Interviewer: The target is UPF0102 protein DRJ61_00165, from Acidobacteriota: MKRRSFGRFGEWAALLWLLIRGYRLRHRNWRGPSGELDLVMSRRGEIVFVEVKARSSGDFGGALGAVNRSKQAALARTASAYLSRFTLWDRPCRFDVIAIERTGRGPGFRVTHQTNAFQPDLGRRM

The starting minibinder is: DEKEKKKIKKNVKKKLKKIAKRRKKETGSELNVDPEKLLSAIQGIEKDMTEKEVKEFAEYLLKAQQ

Designer: All structures and binding effects here are computed predictions, not laboratory measurements.

Interviewer: Take I to Y at binder position 42 and K to H at 47. The isoleucine touches target I20, and the lysine grazes target P107, G108 and F109. Does predicted binding improve or worsen?

Designer: It worsens. The mutant has no reliable placement, so contacts cannot explain why.

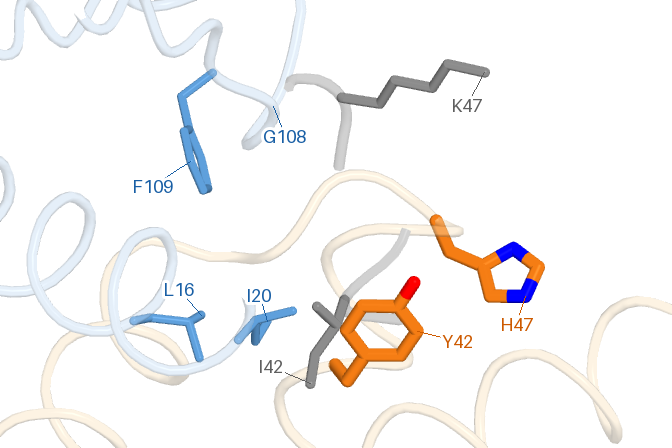
Binder changes I to Y at 42 and K to H at 47, with old side chains gray, new ones orange, and target residues including I20 and F109 blue. Only one of the repeated predictions is pictured each time, with dashes for its possible hydrogen bonds; the text counts only contacts that most of the models share.

Interviewer: Binder E51 touches target F9 and forms a salt bridge with target R102, while binder L61 meets target L19. Do E to I at 51 and L to M at 61 enhance predicted affinity?

Designer: No, it is diminished, and the binding mode is uncertain. Isoleucine cannot form that salt bridge, though either change could be responsible.

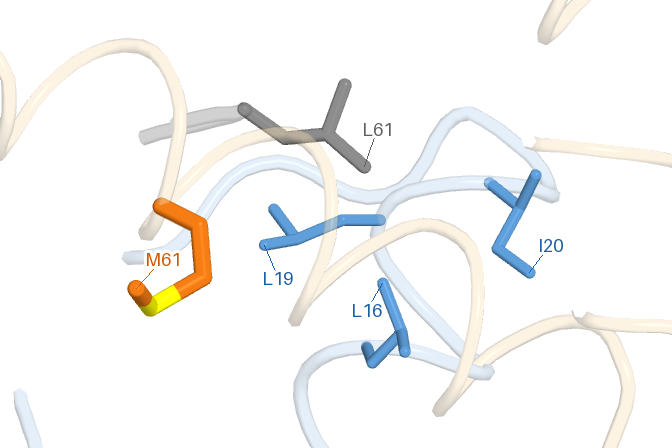
L to M at 61, overlaid on the baseline near target L16, L19 and I20.

Interviewer: Binder L62 rests against target L15, L19 and L25. With L to I at 62, plus E to H at 51 beside target F9 and R102, is the modelled binder less sticky?

Designer: Yes, less sticky, with no dependable pose. Isoleucine branches near the backbone and may suit this helix less well, while histidine lacks glutamate's negative charge.

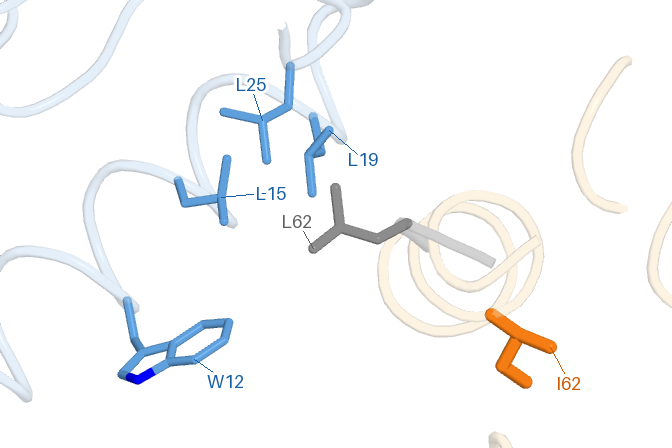
L to I at 62, overlaid near target L15, L19 and L25.

Interviewer: Binder I45, in the strand, contacts target W17 and F109. Is I to Y at 45, with E to Y at 51 beside target F9, bad news for predicted binding?

Designer: Yes, bad news. No clear arrangement emerges, but either tyrosine might crowd these target rings.

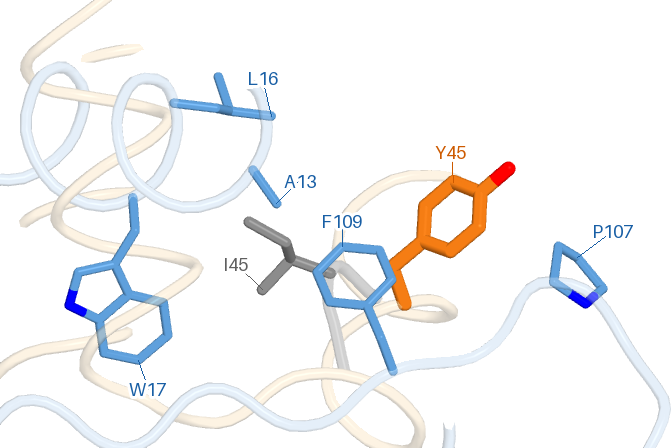
I to Y at 45, overlaid near target W17 and F109.

Interviewer: Binder Q65 hydrogen-bonds with target R24 and L25. Would Q to D at 65, with L to I at 62 among the target leucines, make binding worse or better?

Designer: Worse, in the prediction, and the contacts are unresolved. The shorter aspartate may lose glutamine's bond to the target backbone, though isoleucine remains a suspect too.

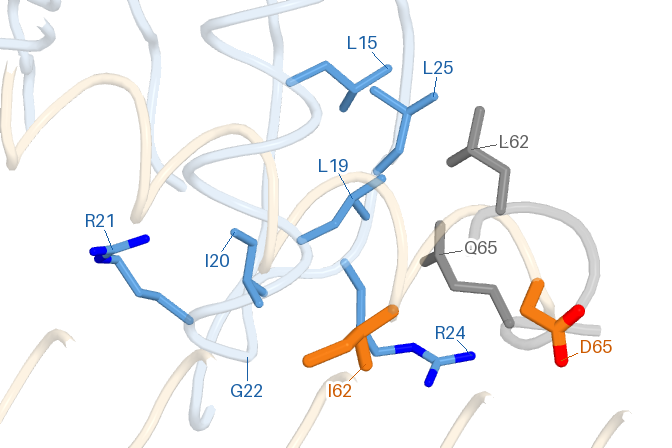
Q to D at 65 and L to I at 62, overlaid near target L19, R24 and L25.

Interviewer: Binder V54 nestles among target F9, W12, A13, L16 and F109, and binder E59 touches the same W12. Do V to F at 54 and E to I at 59 improve or worsen predicted binding?

Designer: They worsen it, leaving no trustworthy pose. Phenylalanine may be too large for the hollow that valine fills.

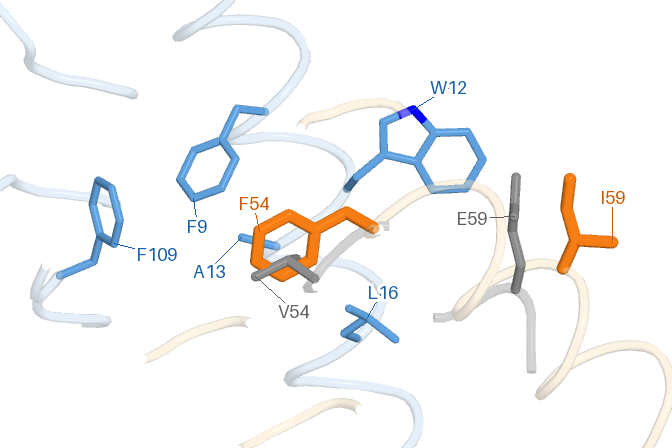
V to F at 54 and E to I at 59, with target F9, W12 and L16.

Interviewer: Binder E46 pairs its backbone with target F109 and touches target R110, while binder K47 skims target P107 to F109. Do E to M at 46 and K to S at 47 enhance computed affinity?

Designer: No, it is comparable, so the baseline stays. Methionine contacts target A13, L16, W17 and F109, and serine remains peripheral. The new hydrophobic contact may offset the loss of that backbone pairing and of binder Q65's bond to target R24.

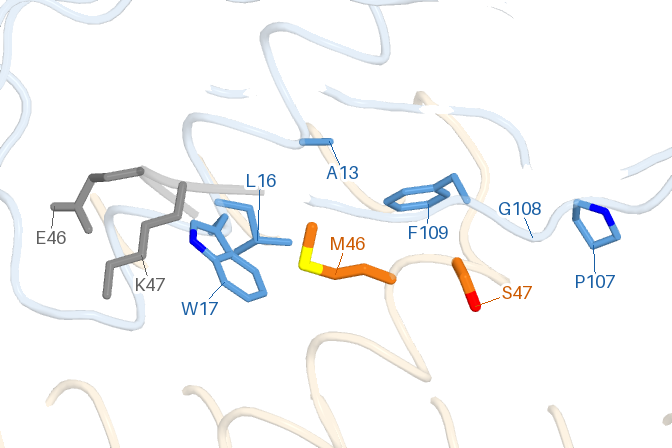
E to M at 46 and K to S at 47, with the baseline overlaid, near target W17 and F109.

Interviewer: Binder M49, in a loop, brushes target L16, P107 and F109, and binder F57 leans on that L16. With M to F at 49 and F to Y at 57, is the binder less sticky?

Designer: No, it is predicted to be equally sticky, and neither change is kept. Phenylalanine meets target F109, tyrosine retains target L16, and binder K15 gains a hydrogen bond to target L19's backbone. These additions apparently bring little net benefit.

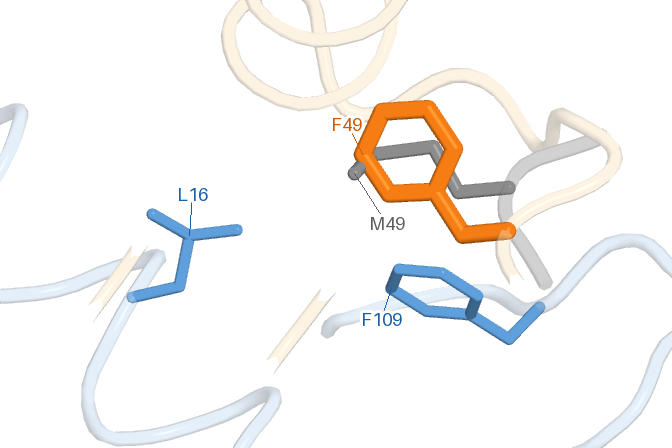
M to F at 49, with target L16 and F109.

Interviewer: Are E to R at 59, beside target W12, and Q to L at 65, beside target R24 and L25, bad news for predicted binding?

Designer: Yes, bad news, and the placement becomes doubtful. Leucine's side chain cannot hydrogen-bond, which may matter, as may the charge reversal at 59.

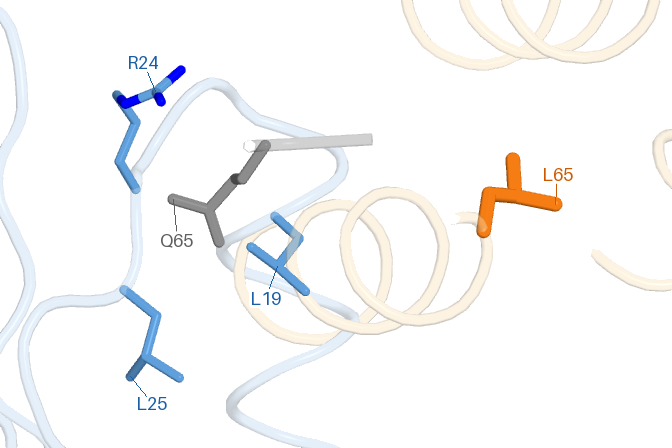
Q to L at 65, overlaid near target R24 and L25.

Interviewer: Binder F57 and A58 both touch target L16, and the alanine also meets target W12. Would F to N at 57 and A to T at 58 make predicted binding worse or better?

Designer: Worse, without a convincing complex. Asparagine probably covers the leucine poorly, and threonine may be cramped where alanine fits.

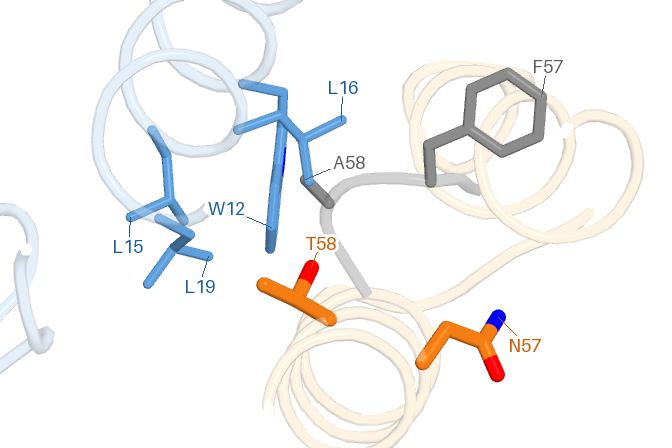
F to N at 57 and A to T at 58, with target W12 and L16.

Interviewer: In the binder's strand, G44 has no consistent target contact, and K47 only grazes target P107 to F109. Do G to S at 44 and K to I at 47 improve or worsen predicted binding?

Designer: They improve it, and this mutant becomes the baseline. Binder I47 lies against target F109 and takes over the backbone pairing with it. Binder I45 now pairs with target V111 and touches target R110, while binder I42 gains a backbone hydrogen bond to target R21. Serine finds no steady partner. Both new residues favor strands more than the old ones, so either may help realign the pairing.

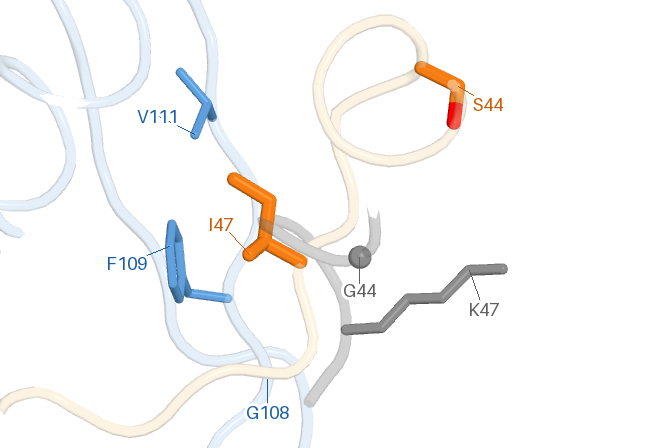
G to S at 44 and K to I at 47, with target F109 and V111.

Interviewer: Binder E46 now forms a salt bridge with target R110, and binder E51 still touches target F9. Do E to D at 46 and E to W at 51 enhance predicted affinity over this baseline?

Designer: No, it is diminished, with no settled pose. Aspartate may reach the arginine less easily, and tryptophan may be too bulky.

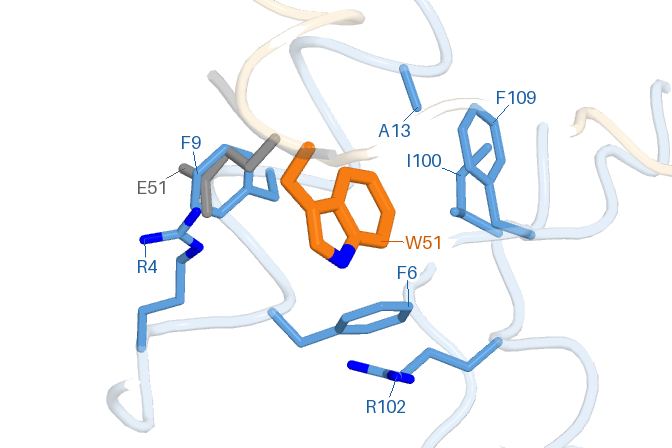
E to W at 51, with target F9, R102 and F109.

Interviewer: With E to L at 51, against target F9, and K to Q at 55, against target W12, does the binder become less sticky?

Designer: Yes, far less sticky in the prediction, with no reliable contacts to explain it. Every mutant replacing binder E51 fares worse, but always alongside another change.

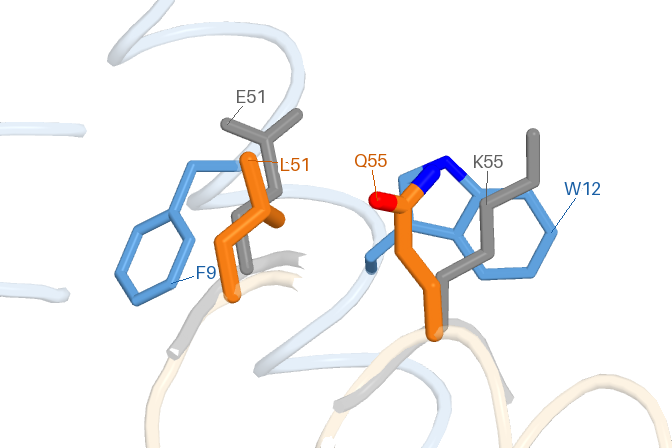
E to L at 51 and K to Q at 55, with target F9 and W12.

Interviewer: Binder M49 now rests on target L16, which also lines the hollow around binder V54. Are M to Y at 49 and V to L at 54 bad news for predicted binding?

Designer: Yes, bad news, and the fit is undetermined. Leucine, like phenylalanine, may overfill that hollow, though tyrosine could contribute.

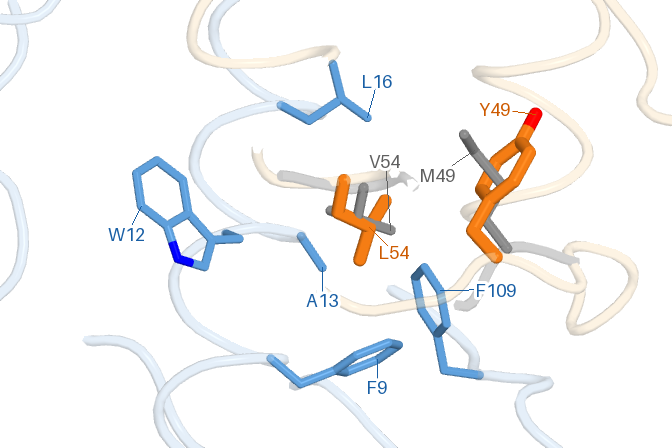
M to Y at 49 and V to L at 54, with target W12, L16 and F109.

Interviewer: Would F to L at 57, on target L16, and A to E at 58, against target W12 and L16, make predicted binding worse or better?

Designer: Far worse, with no credible placement. Pushing a larger, charged side chain into that hydrophobic patch is a plausible cause, as is losing the ring at 57.

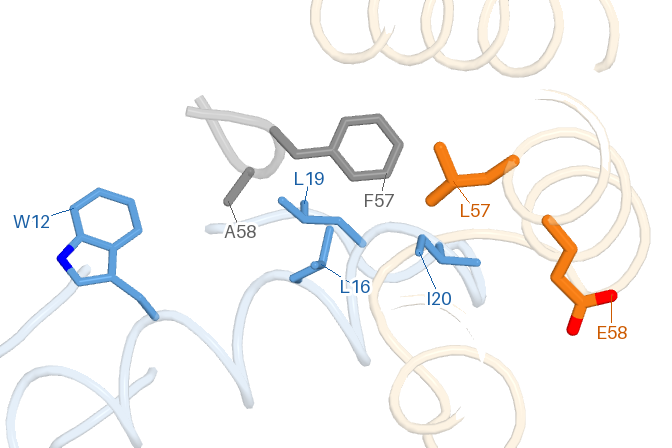
F to L at 57 and A to E at 58, overlaid near target W12 and L16.

Interviewer: In the loop before the strand, binder I42's backbone hydrogen-bonds to target R21, and binder Q43 has no lasting target contact. Do I to P at 42 and Q to N at 43 improve or worsen predicted binding?

Designer: They improve it greatly, and both join the baseline. Proline only brushes target W17, but asparagine pairs its backbone with target H113. Binder I8 gains contact with target I20, binder A41 with target W17, and binder L38's backbone bonds to target R21, though binder I45 leaves target R110. Proline's rigidity and asparagine's ease in turns may shape the loop to extend the pairing.

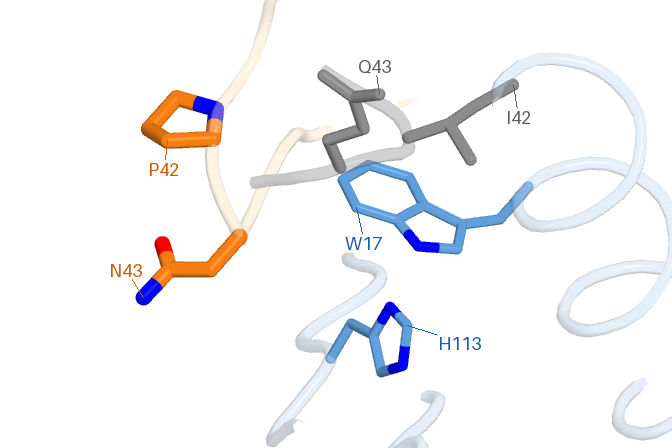
I to P at 42 and Q to N at 43, with the baseline overlaid, near target W17 and H113.

Interviewer: Binder L38 and A41 touch target I20 and W17 respectively, and both backbones bond to target R21. Do L to Q at 38 and A to E at 41 enhance predicted affinity?

Designer: No, it is greatly diminished. Glutamine merely skims target I20 and R21, and glutamate target R21 and R43. Binder S40 gains a backbone bond to that R21, apparently too little to replace the lost bonds and hydrophobic contact.

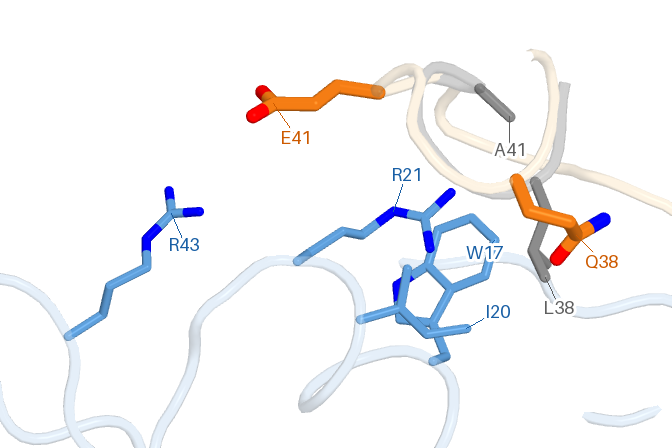
L to Q at 38 and A to E at 41, with target W17, I20 and R21.

Interviewer: Which design is best overall?

Designer: The one carrying I to P at 42, Q to N at 43, G to S at 44 and K to I at 47. It has a confidently modelled interface and is predicted to bind far better than the start: DEKEKKKIKKNVKKKLKKIAKRRKKETGSELNVDPEKLLSAPNSIEIDMTEKEVKEFAEYLLKAQQ

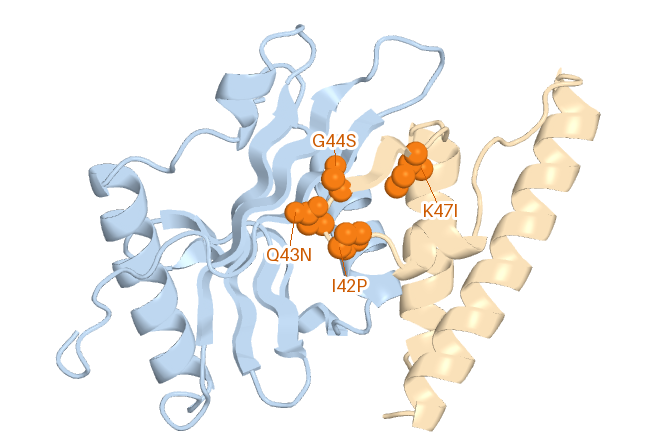
The whole final complex, with the target pale blue, the binder pale orange and changed side chains as orange spheres.

Interviewer: What does this target want from a binder?

Designer: The predictions favor backbone pairing from binder positions 43, 45 and 47 to target H113, V111 and F109. Proline and asparagine lead into that strand, with isoleucines at 45 and 47 against target rings. In this design, binder S44 hydrogen-bonds to target V111 and T112, and binder E46 forms a salt bridge with target R110.

They also favor hydrophobic cover for the target helix from F9 to I20: compact side chains at binder 41, 54 and 58, and larger ones at 38, 57, 61 and 62, with glutamate kept at 51 and glutamine at 65. They argue against extra bulk at 54 and 58, or polar replacements at 38, 41 and 57. Because the changes come in pairs, each single-position preference remains an inference.